Side-chain swaps in a minibinder against a PDZ GRASP-type protein

The target is a PDZ GRASP-type domain-containing protein from Stentor coeruleus.

Target sequence: MGGSESRPGYRIMEILNNSPGDKESFQIFLDFIVSLNGTNLIESQLPFQELIKANENCPITLGVLNLLTSEIREVIITPSKWEGEGLLGINLRYEDSIEASQSIMHITSIRPNSPASNVGLVVGDYILGSKEAKIKSANDIQTIIYKNGEITLVIFNKESNKVFPVLLESVDGYIGIEVATGVFHRLSS

Starting binder sequence: MSRRLSEEELEARARAHIEELERRREAYAGNRARVSWVEDAIEEAIEALESGDWERMRHLEGYLFI

A model of the two together, with the target as the first chain:
């Protein structure tokens, strides 16, 4: 069998402000929703949106896989109407979590006085992905930069344990970072 | 109580998903990242329909909103 391992799930891409989802400690791009009330969402024959609607105003338990820890935790949340869209206010993408984990990069060097240094990126920051397109390597970052002149990277800073987006605008295709692949590399050598 | 969606139901849902994504694409005009992912989602749904890939149709890829 020539296929690679796969572990599909629903990656959390965005959480709307003041939503039911915003009250929980989700980490975008790191967290995948994989089950609802003990039911594996990948094996379910019903769409996830219908399962959420069926549980409006009822507490549910979500199984959440985190790429950093490789552990599944339970999150209890109540889908409910609020001032915005959806019952949880969470945007998802169906993705392979093994591929996503293997695609995480970390910054190994930052050129002085570069676009990267000017936006506050630091060595050791992890690049979890981009908002524009799926990225697996430095080449994918450069492709987006050549096409758009900019990229919105989703960054994990291990010291603060925070995930945040960073808009990185190139100067004629130059951004000033070097990266390496490898899940959750530590900087000590 | 689990109800399996037939191939006909999956196909109909994939087509409805494409229509919803096209509406969202217009609504997201000016948001490059969201437009890009919506367009990727449309292409994936079309490919699943054209190839008869029922498993992909059950878990429509791309932009989901819950």
């Amino acid at each position: 069998m020539g296929g690679s391992e796969s572990r599909p799930g629903y990656r959390i891409m965005e959480i709307l402000n003041n939503s039911p989802g915003d009250k929980e400690s989700f980490q975008i791009f790191l967290d995948f929703i994989v089950s609802l009330n003990g039911t594996n969402l990948i094996e379910s024959q019903l769409p996830f949106q219908e399962l959420i609607k069926a549980n409006e105003n009822c507490p549910i338990t979500l199984g959440v896989l985190n790429l950093l820890t490789s552990e599944i935790r339970e999150v209890i949340i109540t889908p409910s109407k609020w001032e915005g869209e959806g019952l949880l206010g969470i945007n998802l993408r169906y993705e392979d979590s093994i591929e996503a984990s293997q695609s995480i990069m970390h910054i190994t060097s930052i050129r002085p006085n570069s676009p990267a240094s000017n936006v506050g990126l630091v060595v050791g920051d992890y690049i979890l992905g981009s908002k524009e397109a799926k990225i697996k390597s430095a080449n994918d970052i450069q492709t987006i930069i050549y096409k758009n002149g900019e990229i919105t990277l989703v960054i994990f800073n291990k010291e603060s344990n925070k995930v945040f987006p960073v808009l990185l605008e190139s100067v004629d295709g130059y951004i000033g970072i070097e990266v390496a692949t490898g899940v959750f590399h530590r900087l000590s050598s | 109580m689990s109800r399996r969606l037939s191939e006909e139901e999956l196909e109909a849902r994939a087509r409805a998903h494409i229509e919803e994504l096209e509406r969202r694409r217009e609504a997201y005009a000016g948001n490059r990242a969201r437009v890009s992912w919506v367009e990727d989602a449309i292409e994936e749904a079309i490919e699943a329909l054209e190839s008869g890939d029922w498993e992909r149709m059950r878990h429509l890829e791309g932009y989901l909103f819950i």

However plausible they seem, all structures and binding effects here are computed predictions, not measurements.

The first variant is L64→Y, in the binder's terminal strand, where leucine rests against target Y10 and pairs backbones with target L92. The swap appears inconsequential for predicted binding, so the starting binder remains the parent sequence. Tyrosine hydrogen-bonds to target Q49 and, through its backbone, to N91, probably an even trade.

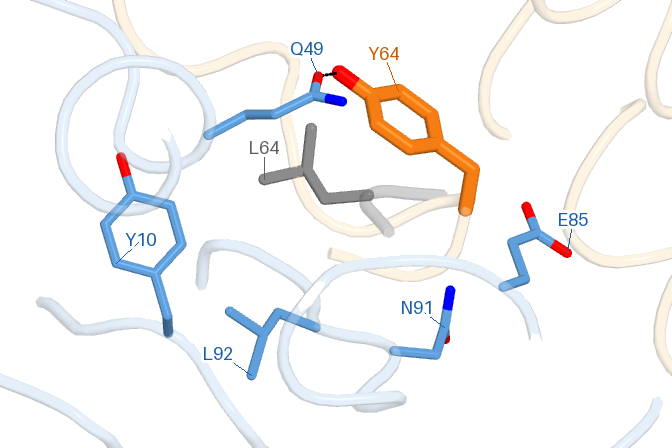
L64→Y near target Y10, Q49, N91 and L92, with the old side chain gray, the new one orange and target residues blue. Only one of the repeated predictions is pictured each time, with dashes for its possible hydrogen bonds; the description keeps to bonds found in a majority of the models.

Next comes R24→S + H59→Y + L64→A + F65→H. Binder R24 forms a salt bridge with target E85, H59 and L64 meet target Y10, and F65 touches target L16, E85 and N91. In terms of predicted binding, the variant is inferior to the parent sequence. It has no reliable modelled pose; lost charge pairing or hydrophobic surface could be responsible.

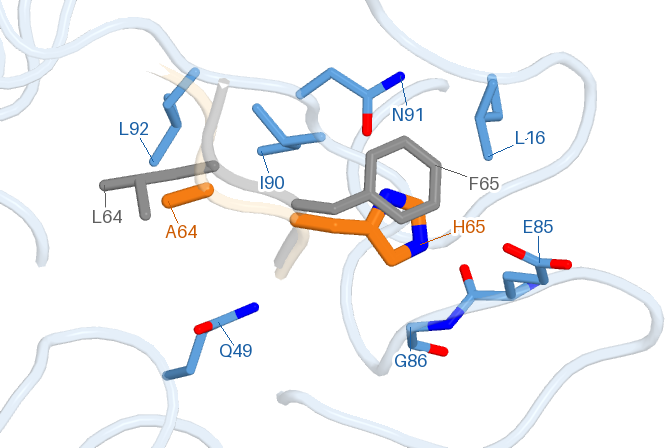
F65→H + L64→A near target L16, E85, N91 and L92.

I66→V shortens the binder's last residue, which sits among target F48, I52, L88, I90 and L92. This variant is expected to associate less readily than the parent sequence. Its placement is uncertain, but valine, one carbon smaller, may underfill that hydrophobic pocket.

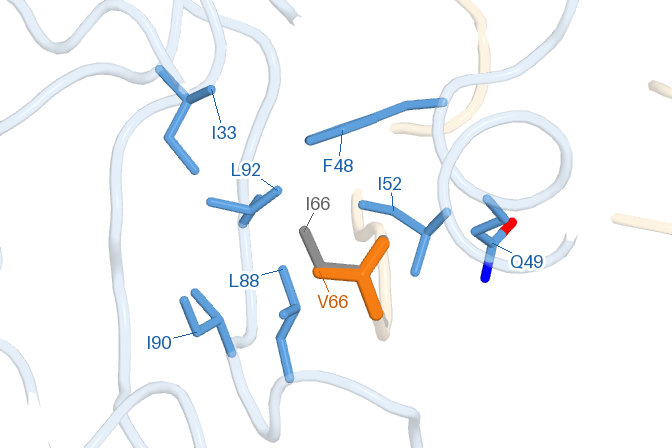
I66→V among target F48, I52, L88, I90 and L92.

F65→E puts an acid where the binder's ring lies against target L16, E85 and N91. It is worth a look because, on its own, it impairs predicted binding. No dependable structure emerges, though glutamate plausibly sacrifices packing and repels target E85.

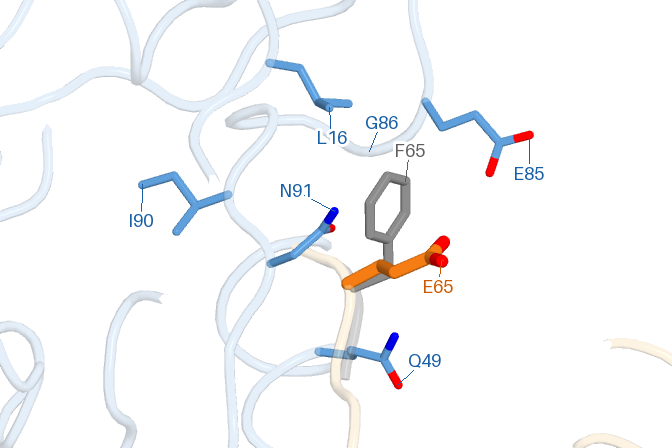
F65→E beside target L16, E85 and N91.

W37→R + G62→N + Y63→E + L64→F alters a second-helix tryptophan touching target M13 and K131 to A133, a loop glycine grazing target Y94, and strand residues meeting target N91 and Y10. The set appears neutral for predicted binding and is not kept. Binder R37 hydrogen-bonds to target K131, N62 to target Y94 and E63 to target N91, while F64 reaches target F48. These contacts may offset lost salt bridges to target E50 and E85.

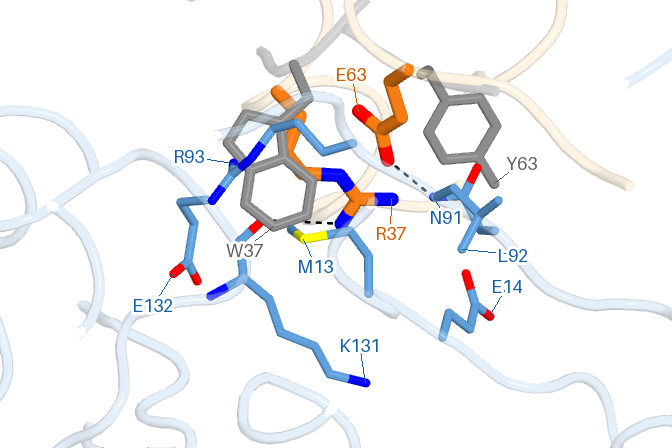
W37→R + Y63→E near target M13, N91, K131 and E132.

Y63→K + L64→I changes strand residues that hydrogen-bond to target N91 and L92, respectively. For binding the target, the result is predicted to be inferior to the parent sequence. The pose is unresolved, and neither swap can be singled out.

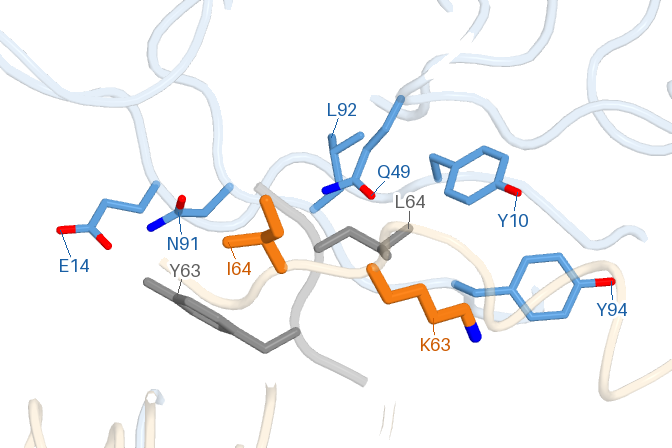
L64→I + Y63→K, overlaid on the parent pose, near target Y10, N91 and L92.

R13→D + Y63→F replaces a first-helix arginine paired with target E50 and the tyrosine bonded to target N91. The variant is expected to associate less readily than the parent sequence. Without a trustworthy pose, we can only suspect repulsion from target E50 or the missing hydroxyl.

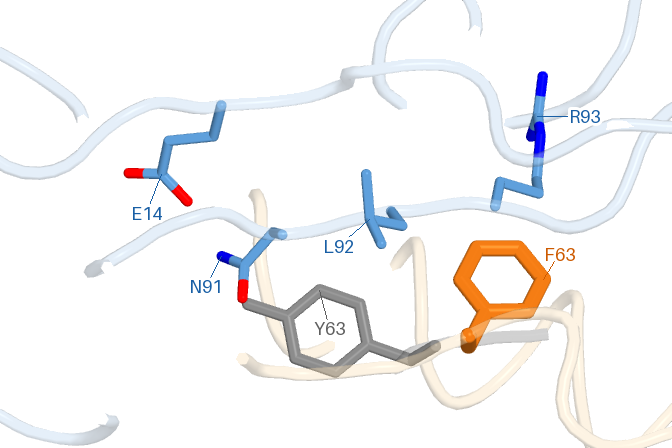
Y63→F near target E14, N91 and R93.

R4→Q + W37→Y + G62→R + L64→Y alters residues beside target Q45, M13, Y94 and Y10, respectively. The combination impairs predicted binding and yields no settled pose. Since L64→Y alone is neutral, the cost probably involves the other swaps.

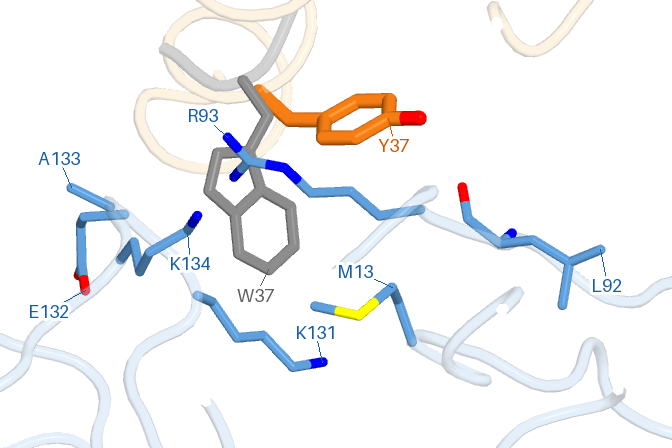
W37→Y, overlaid on the parent pose, near target M13, K131 and E132.

S2→A + E44→Q + A45→L + S51→E changes one residue in the binder's opening loop and three in its second helix, none in steady contact with the target. The set appears highly beneficial to predicted binding and becomes the parent sequence. Binder Q44 now hydrogen-bonds to the backbone of target Y94, and binder R32 gains a salt bridge with target E132. The other swaps still make no lasting contact but might stabilize the binder, so the credit cannot be divided.

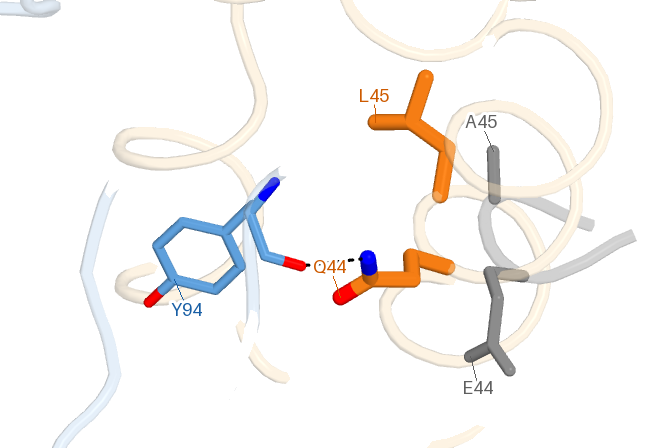
E44→Q + A45→L with target Y94.

R24→K + W37→L + Y63→K + I66→V replaces the binder's partners for target E85, M13, Y10 and the pocket around F48, respectively. In predicted binding, this variant is far inferior to the new parent sequence. No pose is reliable, but I66→V is already unfavorable alone, and removing two aromatic side chains may add to the cost.

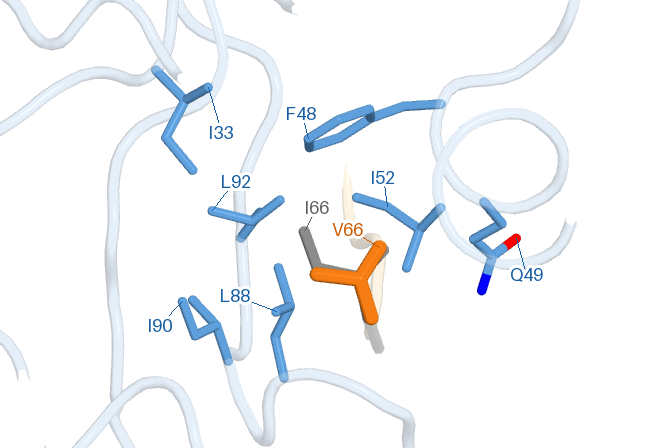
I66→V surrounded by target I33, F48, L88 and L92.

V38→I enlarges a second-helix residue with no lasting target contact. The variant is expected to associate far less readily than the parent sequence. Isoleucine also stays off the target, while binder D40 loses target R93 and a few contacts form elsewhere. These shifts do not explain so large a drop.

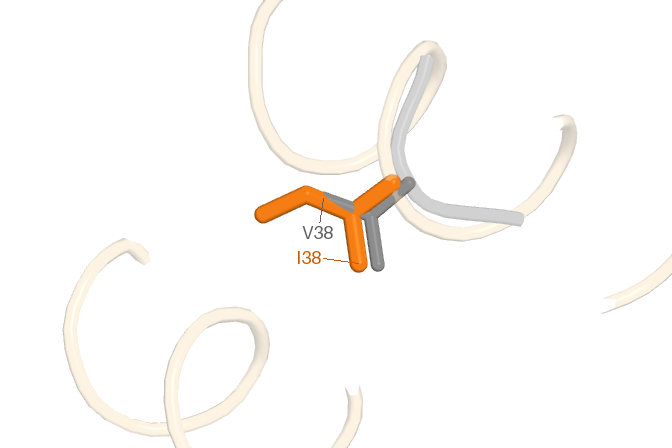
V38→I, with no target residue near enough to draw.

R32→Y + R56→F + L60→F + L64→I replaces an arginine bridging target E132 and E150, two residues against target Y94, and the leucine paired with target L92. It merits attention because it weakens predicted binding. Binder Y32 only brushes target E150, F56 keeps target Y94 while F60 leaves it, and the backbone of I64 bonds to target N91 instead. Lost salt bridges and altered strand pairing are plausible causes.

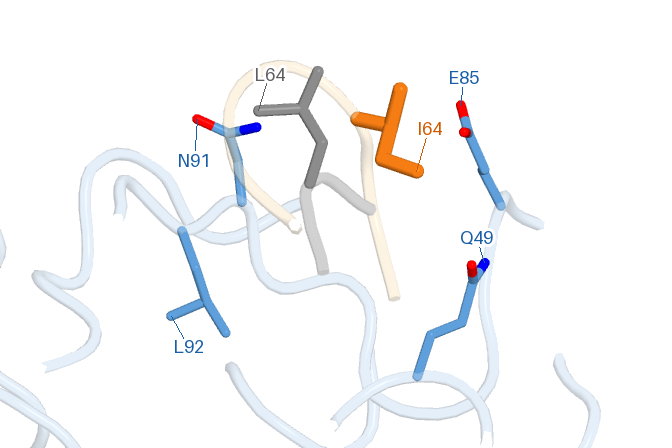
L64→I near target Q49, N91 and L92.

A27→K adds a positive charge to the first helix, where alanine has no steady target partner. The swap appears beneficial to predicted binding and joins the parent sequence. Lysine makes no lasting contact either, but binder Y28 gains a hydrogen bond to target E85, and binder G62 pairs backbones with target Q49. Longer-range attraction to target E85 may help.

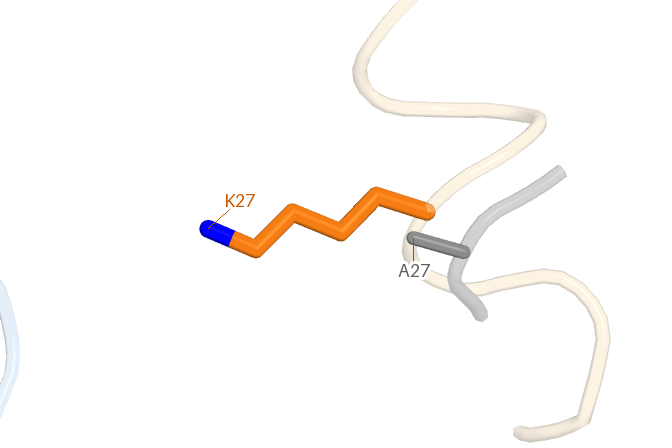
A27→K, with no target residue within drawing distance.

R4→V + H59→Q + E61→A + I66→A changes residues that respectively graze target Q45, bond to target Y10, I42 and Y94, touch target P47, and fill the hydrophobic pocket. As a binder, the variant is predicted to be far inferior to the parent sequence. Its pose is undetermined, though alanine would presumably leave the pocket even emptier than valine does.

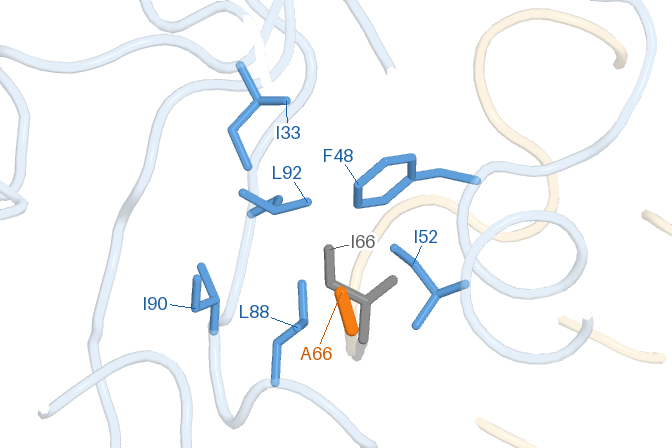
I66→A among target F48, L88, I90 and L92.

Y28→I + R32→K + S36→H + I66→T replaces the polar partners of target E85, E150 and E132, along with the pocket isoleucine. The variant is expected to associate far less readily than the parent sequence. The binder shifts: its I28 and K32 have no steady partners, and H36 touches target E132 without the hydrogen bond. Binder T66 keeps most backbone bonds but packs only against target F48, suggesting it is too small and polar for the pocket.

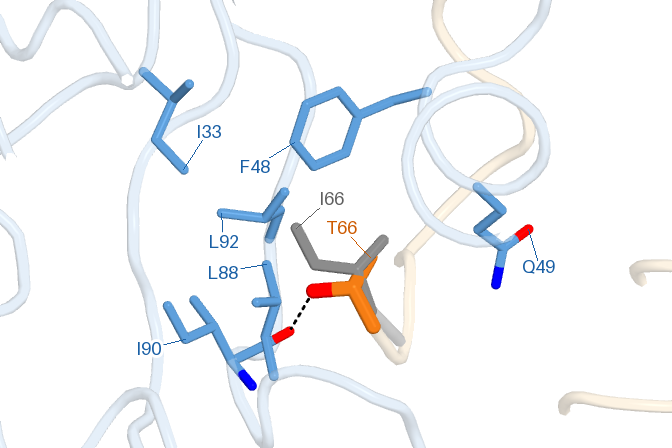
I66→T among target F48, L88, I90 and L92.

W37→R + L49→I + G62→N + L64→G alters the tryptophan on target M13, E14 and N91, a helix leucine without steady contact, and the backbone partners of target Q49 and L92. The set is instructive because it greatly impairs predicted binding, leaving no convincing pose. W37→R + G62→N is tolerated alongside L64→F in the starting binder, so a flexible glycine in the strand is one suspect, though L49→I and the changed background could matter too.

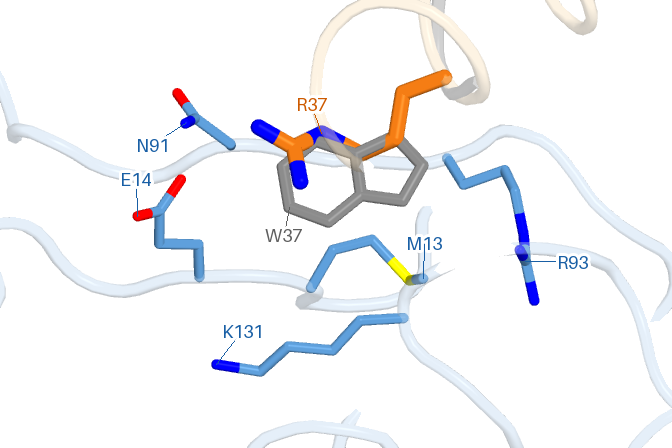
W37→R, overlaid on the parent pose, near target M13, E14 and N91.

H59→N + E61→G replaces the third-helix histidine bonded to target Y10, I42 and Y94, and a loop glutamate against target P47. The pair appears beneficial to predicted binding and is kept. Binder N59 touches only target Y94, and G61 has no steady contact. The pose shifts, bringing binder R4 and L5 onto the target's Q45 to P47 loop. Glycine's flexibility may permit this reseating, but neither swap is tested alone.

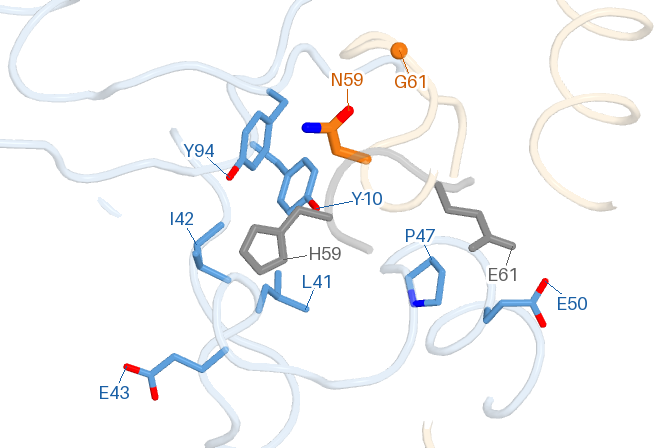
H59→N + E61→G near target Y10, I42, P47 and Y94.

The best design overall carries S2→A + A27→K + E44→Q + A45→L + S51→E + H59→N + E61→G. Its interface is modelled with confidence, and it is predicted to bind far better than the starting binder.

Final sequence: MARRLSEEELEARARAHIEELERRREKYAGNRARVSWVEDAIEQLIEALEEGDWERMRNLGGYLFI

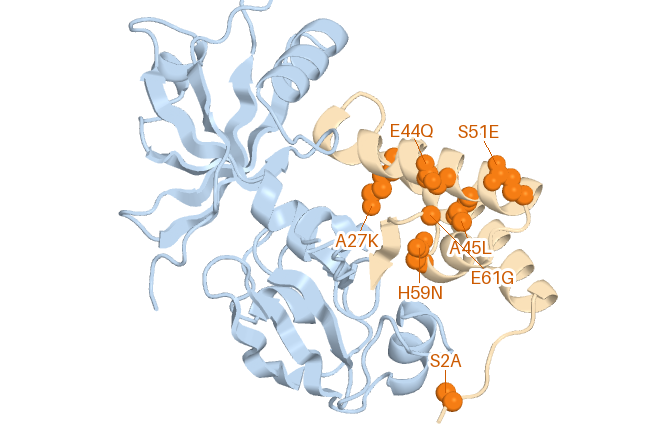
The whole final complex, with the target pale blue, the binder pale orange and side chains that differ from the start as orange spheres.

The predictions favor a terminal strand that pairs with the target's backbone from L88 to L92 and ends in a pocket-filling isoleucine at binder position 66. They prefer phenylalanine to glutamate at 65, and accept leucine or an aromatic residue at 64. Around this anchor, the favored binder sets basic side chains against target acids: R13 against E50, R34 against E14, and R23, R24 and K27 against E85. Binder W37 covers target M13 and the K131 to K134 loop, although arginine is tolerated there in one combination. Asparagine at binder position 59 and glycine at 61 are favored as a pair.

The predictions argue against a smaller or polar residue at binder position 66 and an acid at 65. Less certainly, they disfavor removing salt bridges or placing glycine, alanine or isoleucine at 64. Helix positions without direct contact also need care, since lysine at 27 helps predicted binding while isoleucine at 38 sharply reduces it.